# A nanobody against bacterial acyl carrier protein

The binder covers a largely helical surface of a bacterial acyl carrier protein. Methionines, an isoleucine and a phenylalanine form a hydrophobic patch there, bordered by polar side chains and loops that offer backbone hydrogen bonds.

Target sequence: MTFKYIIYIVEGNFINNEHRVMDKLITKYNLIFEEIFKIKVTDENKSRLVYKKYSQWDSLAQMTLIQSIEETFRIMIPFDEMMCIDSYEHGLDYLTDKLK

Starting nanobody: QVQLQESGGGLVQAGGSLRLSCAASGSGFRILAMGWYRQAPGKEREQVAGIFINGGTNYADSVKGRFTISRDNDTVYLQMNSLKPEDTAVYYCAAAITFLSNPGTFTTYWGQGTQVTVSS

Numbering is sequential along each chain, not by an antibody scheme. At the start, the binder's CDR2 lies against target I66, Q67 and E70, while CDR3 reaches target Y51, M63 and M83. Residues from CDR1, CDR3 and the framework gather around target F79.

All structures here are computed, and all effects on binding are predictions that no experiment has tested. Each round mutates the running best and is compared with it.

## CDR2 and CDR3 on the helical face

Round 1 mutates the binder's F to Y at position 52, where the phenylalanine rests against target I66, Q67, E70 and M82. Predicted binding with this mutation improves. The tyrosine keeps those contacts and adds a hydrogen bond to target E70, so its hydroxyl probably suits this border between hydrophobic and acidic surface. The Y52 design becomes the running best.

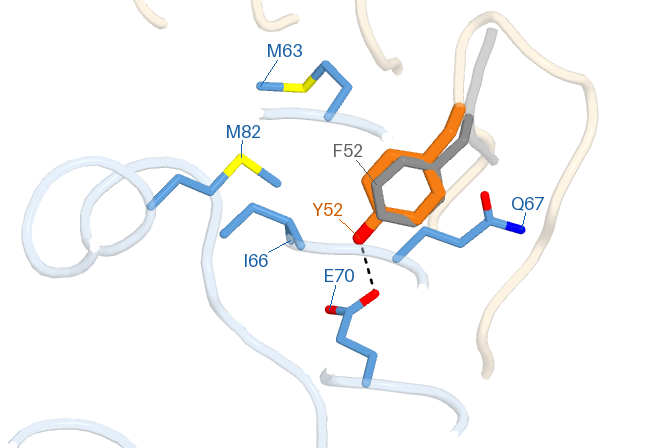
F to Y at position 52, with the old side chain in gray, the new one in orange, and target M63, I66, Q67, E70 and M82 in blue. The close-ups each come from a single predicted structure, whose polar contacts are dashed; only those that persist from model to model count as bonds in the text.

Round 2 changes T to S at position 105, a CDR3 residue that only grazes target Y51. The mutation appears inconsequential for predicted binding and is not kept. Serine brushes target Y51 and K52, which suggests that the lost methyl group does little here.

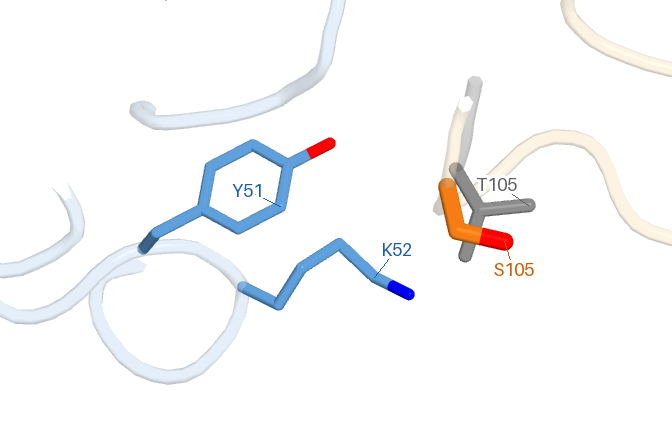
T to S at position 105, beside target Y51 and K52.

Round 3 combines R to K at position 30 with Y to W at position 52. The arginine lightly touches target L60, and the tyrosine bonds to target E70. Swapping in the pair is expected to leave a much weaker binder, so it is dropped. The lysine finds no lasting contact, and binder I53 leaves target L60. Tryptophan reaches target M63 but lacks the E70 bond. Its bulk may disturb CDR2, though either mutation could contribute.

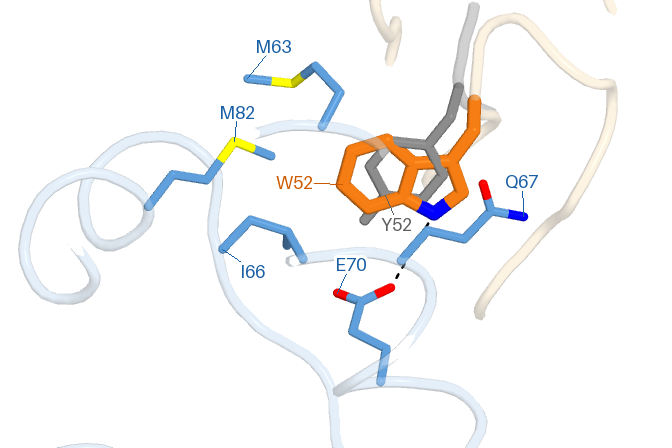
Y to W at position 52, among target M63, I66, Q67, E70 and M82.

Round 4 reverts Y to F at position 52, next to target E70, and changes F to Y at position 106, whose ring lies on target M63, M82 and M83. Modelled binding with these mutations worsens, and the running best stands. The E70 bond disappears, binder Y106 misses target M82, and binder T108 comes away from target F79. Given round 1, the missing hydroxyl at position 52 is a likely cause.

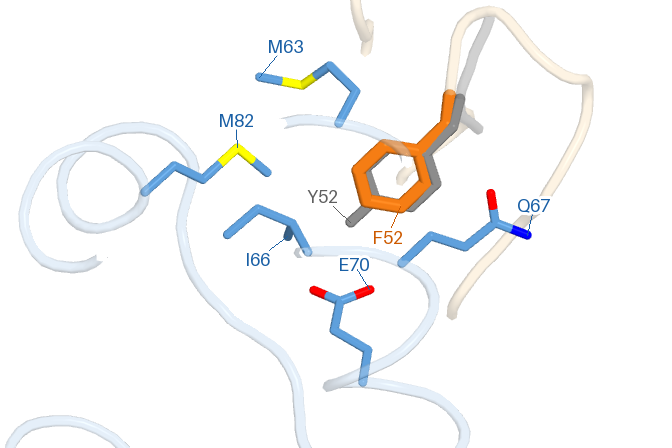
Y to F at position 52, facing target I66, Q67, E70 and M82.

## The three loops around target M63 and F79

Round 5 changes A to Q at position 33 and F to L at position 106. The alanine sits against target F79, and the phenylalanine against the target's methionines. The pair appears neutral for predicted binding and is set aside. Glutamine touches target M63 and F79, while leucine contacts target S59 and M63 and bonds to S59 through its backbone. These gains may offset the contact lost with target M82 and M83.

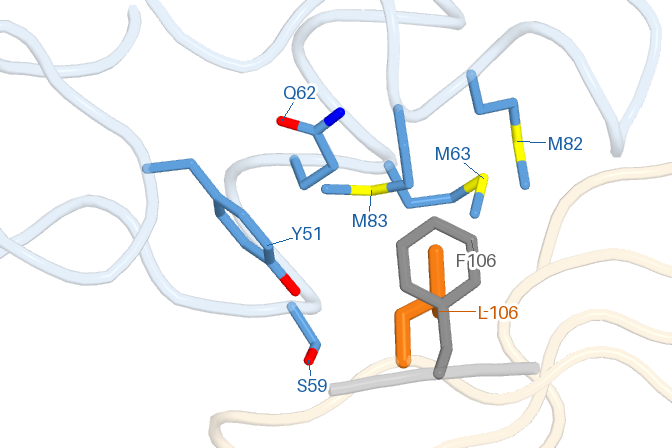
F to L at position 106, near target S59, M63, M82 and M83.

Round 6 makes two CDR1 mutations, L to Y at position 32 and G to T at position 35. The leucine lies on target S59 and M63, and the glycine just reaches target F79. Swapping them in is predicted to leave a far weaker binder, and neither is kept. The variant has no reliable placement on the target, so its contacts cannot be read. Crowding by the larger side chains is one possibility.

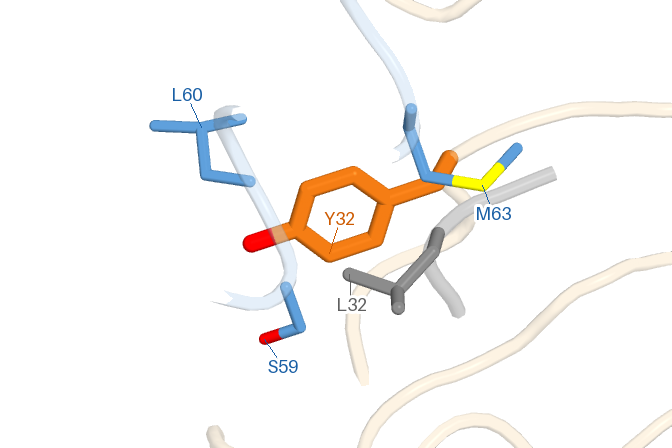
L to Y at position 32, with target S59, L60 and M63.

Round 7 pairs G to K at position 56, in faint contact with target Q67, with F to Y at position 106, on the target's methionines. Computed binding with the pair holds, leaving the running best unchanged. The lysine leans on target Q67 and forms a salt bridge with target E71. The tyrosine touches target S59 and M63 but gives up M82 and M83. A peripheral salt bridge may be worth little in water, or the effects may cancel.

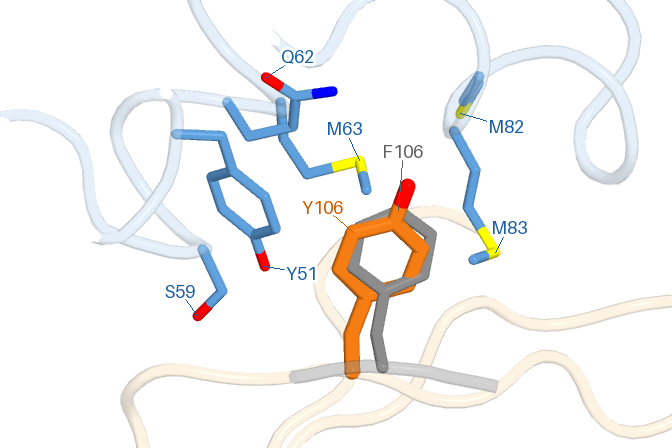
F to Y at position 106, alongside target S59, M63, M82 and M83.

Round 8 changes Y to S at position 52 and I to L at position 53. The tyrosine spans target I66, Q67, E70 and M82, and the isoleucine meets target L60. Together the mutations appear severely detrimental to predicted binding and are discarded. No trustworthy bound arrangement emerges. Losing the aromatic ring is a plausible cause, although it is not tested alone.

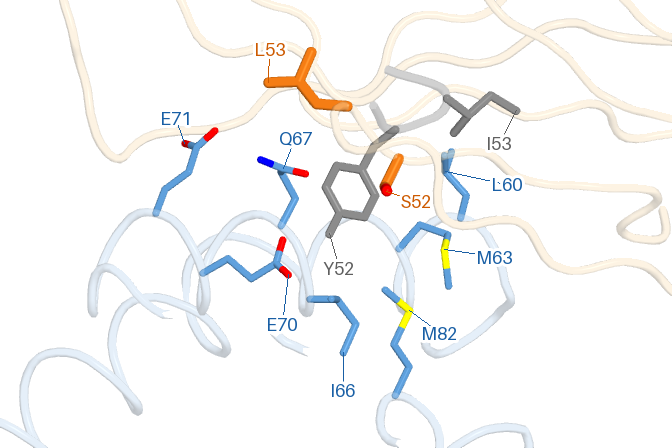
Y to S at position 52 and I to L at position 53, with target L60, I66, Q67, E70 and M82.

Round 9 tries G to Q at position 56, at the fringe of target Q67, and A to Y at position 94, against target F79. Swapping in both should leave an about equally good binder, by the prediction, and neither carries forward. Glutamine bonds to target Q67, tyrosine bonds to the backbone of target F79, and binder Y37 gains bonds to target D80. Other binder residues lose packing on target L60, F79 and M82, perhaps cancelling the benefit.

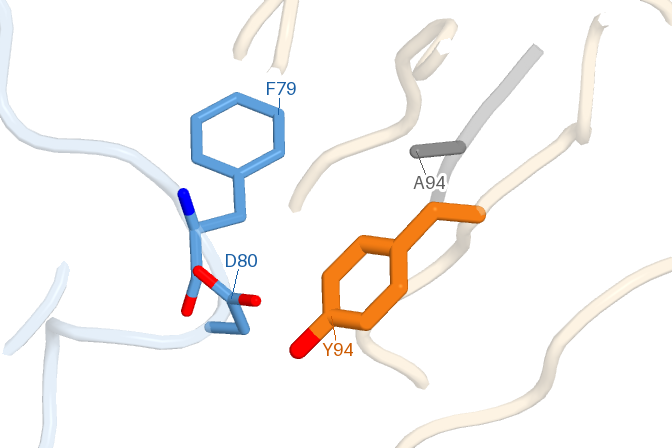
A to Y at position 94, next to target F79 and D80.

## The target's E70 region and the edge from Y51 to S59

Round 10 changes Y to W at position 52, the partner of target E70, and Y to F at position 59, which skims target M76. Predicted binding with these mutations worsens, so both are dropped. This time tryptophan keeps the E70 bond and also reaches target M63 and F79, but binder A94 and T108 lose their hold on F79. The larger ring may gain its contacts at the expense of CDR3.

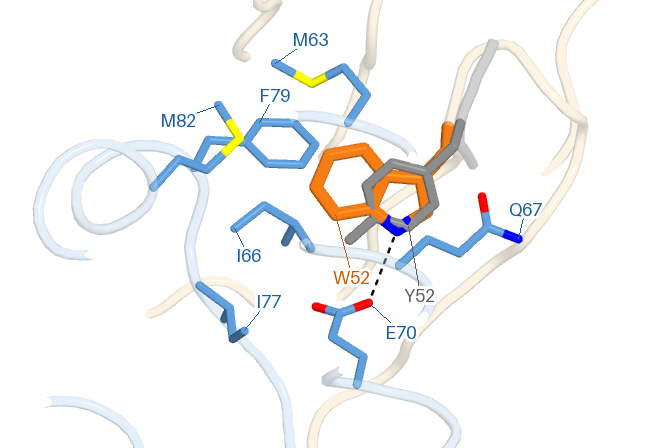
Y to W at position 52, amid target M63, I66, Q67, E70, F79 and M82.

Round 11 combines G to L at position 104 with F to Y at position 106. The glycine backbone bonds to target Y51, and the phenylalanine covers target M63, M82 and M83. The pair appears beneficial to modelled binding and enters the running best.

Leucine retains the Y51 bond, rests on target K52 and D58, and makes a backbone-to-backbone bond with target S59. Tyrosine contacts target S59, M63 and M83, and binder T98 also bonds to S59. Since Y106 brings no net gain in its earlier pairings, the leucine is the likelier contributor, but no variant isolates it.

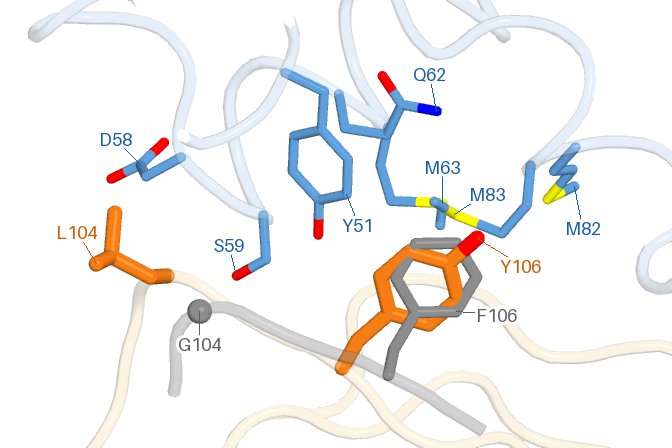
G to L at position 104 and F to Y at position 106, with target Y51, D58, S59, M63 and M83.

Round 12 changes Y to W at position 52, beside target E70, and P to G at position 103, whose backbone bonds to target S59. Swapping in these residues is expected to leave a weaker binder, and they are not retained. Glycine preserves the S59 bonds and tryptophan the E70 bond. As in round 10, tryptophan reaches target F79 while binder A94 loses it. That displacement, or a floppier CDR3, could account for the decline.

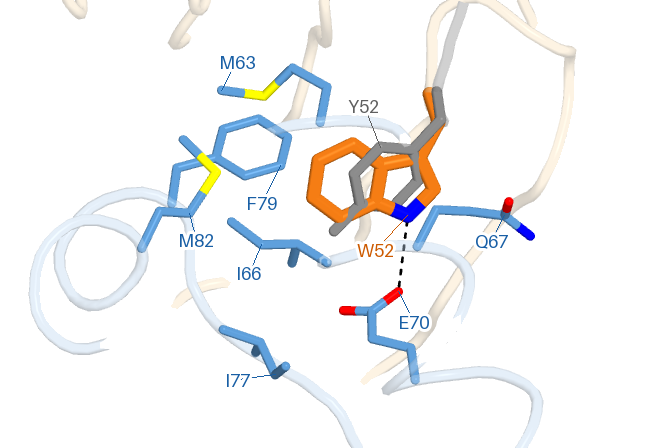
Y to W at position 52, shown with target M63, E70, I77, F79 and M82.

Round 13 mutates Y to T at position 52 and N to K at position 58. Both old residues hydrogen bond to target E70, and the asparagine also touches target M76. Computed binding with the pair worsens sharply, and the running best stays. The binder's placement becomes too uncertain to assign contacts. As in round 8, a small residue at position 52 may leave the helix poorly covered, and a positive charge at position 58 brings no rescue.

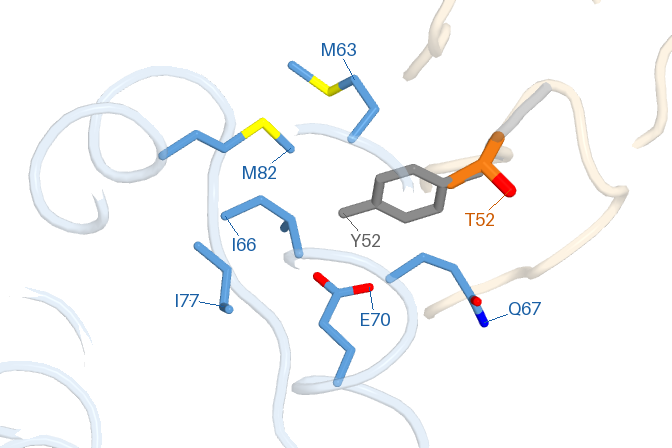
Y to T at position 52, laid onto the earlier design's pose beside target I66, Q67, E70 and M82.

## CDR3 and the surroundings of target F79

Round 14 changes G to L at position 35, in marginal contact with target F79, and T to P at position 105, which lies against target K52. The mutations appear strongly detrimental to predicted binding and are dropped. Leucine now presses on F79 as binder A33 and Q47 lose it. Proline gives up K52, and the bond from binder T98 to target S59 disappears. Both crowding and a constrained CDR3 backbone may contribute.

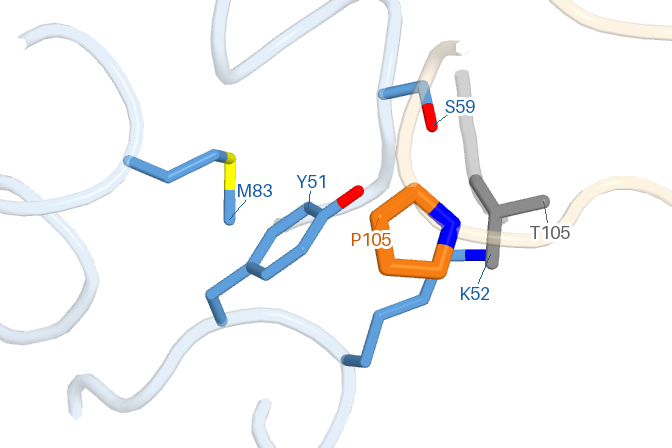
T to P at position 105, near target Y51, K52, S59 and M83.

Round 15 pairs T to S at position 105, against target K52, with T to I at position 108, now only skirting target F79. Swapping in both is predicted to leave a stronger binder, which becomes the running best. Serine hydrogen bonds to K52, binder Y37 bonds to target D80, and binder Y106 reaches target Y51. The isoleucine still makes little contact with F79. Serine alone is neutral in round 2, so the gain may depend on the altered CDR3, on the isoleucine, or on both.

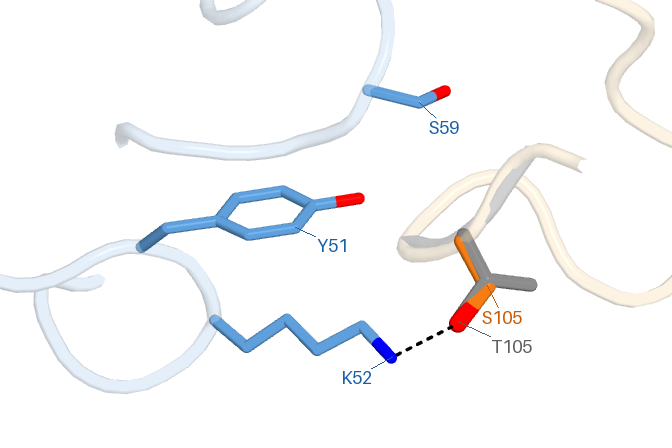
T to S at position 105, with target Y51, K52 and S59.

Round 16 changes A to P at position 94, against target F79, and T to S at position 98, which bonds to target S59. Modelled binding with these mutations holds, and neither is adopted. Proline still touches F79 and serine still bonds to S59, so each probably does the same job as the residue it replaces.

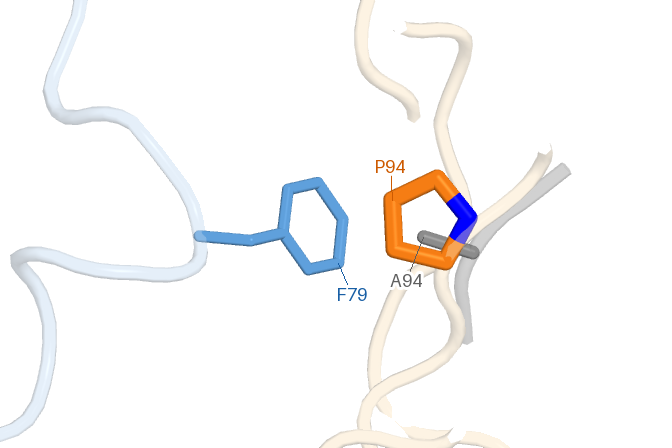
A to P at position 94, beside target F79.

Round 17 combines G to T at position 50 with Y to I at position 106. The glycine has no consistent partner, while the tyrosine touches target Y51, S59, Q62, M63 and M83. The pair appears beneficial to predicted binding and joins the running best.

Threonine meets target F79, and isoleucine keeps only target S59 and Q62. Binder Q47 and N58 gain bonds to the backbone of target I77 and I75, respectively, although binder Y37 loses some contact with target F79 and D80. The nanobody may settle more closely against this target loop, but the two mutations cannot be credited separately.

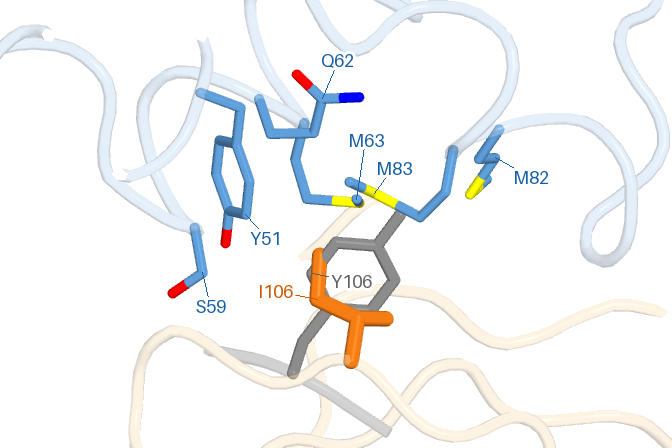
Y to I at position 106, among target Y51, S59, Q62, M63 and M83.

Round 18 changes L to V at position 32, on target S59 and M63, and G to F at position 35, at the edge of target F79. Swapping in the pair is expected to leave a much weaker binder, so the running best stands. Valine loses S59. Phenylalanine contacts target F79 and M82, while binder A33 and T50 lose F79 and binder Q47 loses its bond to target I77. Bulk at position 35 again seems to displace its neighbours.

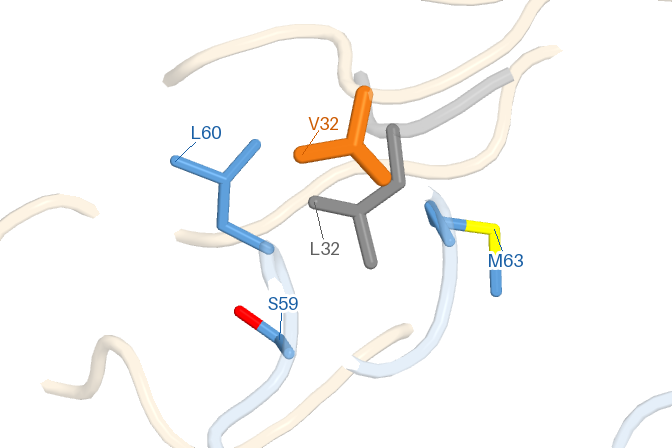
L to V at position 32, next to target S59, L60 and M63.

## The whole interface

The overall best is the design from round 17, predicted to bind far better than the start and modelled with a confident interface. It carries T50, Y52, L104, S105, I106 and I108.

Final nanobody: QVQLQESGGGLVQAGGSLRLSCAASGSGFRILAMGWYRQAPGKEREQVATIYINGGTNYADSVKGRFTISRDNDTVYLQMNSLKPEDTAVYYCAAAITFLSNPLSITIYWGQGTQVTVSS

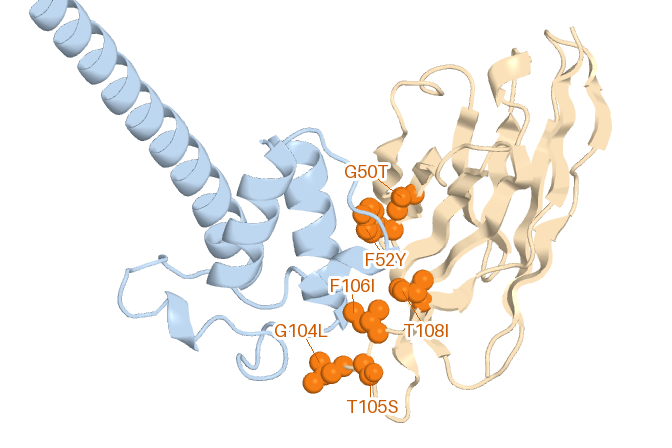
The final complex, with the target in pale blue, the binder in pale orange, and side chains that differ from the start as orange spheres.

Against this target, the predictions most clearly favor tyrosine at binder position 52, with its ring on the hydrophobic patch and a hydrogen bond to target E70. Nearby, the amide side chains of binder Q47, N54 and N58 bond to target Q67, E70 and the loop backbone. Target F79 is best surrounded by small or aliphatic side chains, here binder A33, T50, A94 and I108, while binder Y37 bonds to its backbone.

Along the target's edge from Y51 to S59, the favored designs combine backbone bonds from binder P103 and L104 with leucine packing and a small hydroxyl side chain at position 105. Binder position 106 accepts several hydrophobic shapes and need not be aromatic. Binder L32 is worth keeping against target S59 and M63.

The predictions argue against tryptophan or a small polar residue at binder position 52, and against replacing binder G35. Every such variant fares worse, although each also carries a second mutation. Added hydrogen bonds or salt bridges do not by themselves ensure better predicted binding, so each new contact should be weighed against the packing it displaces.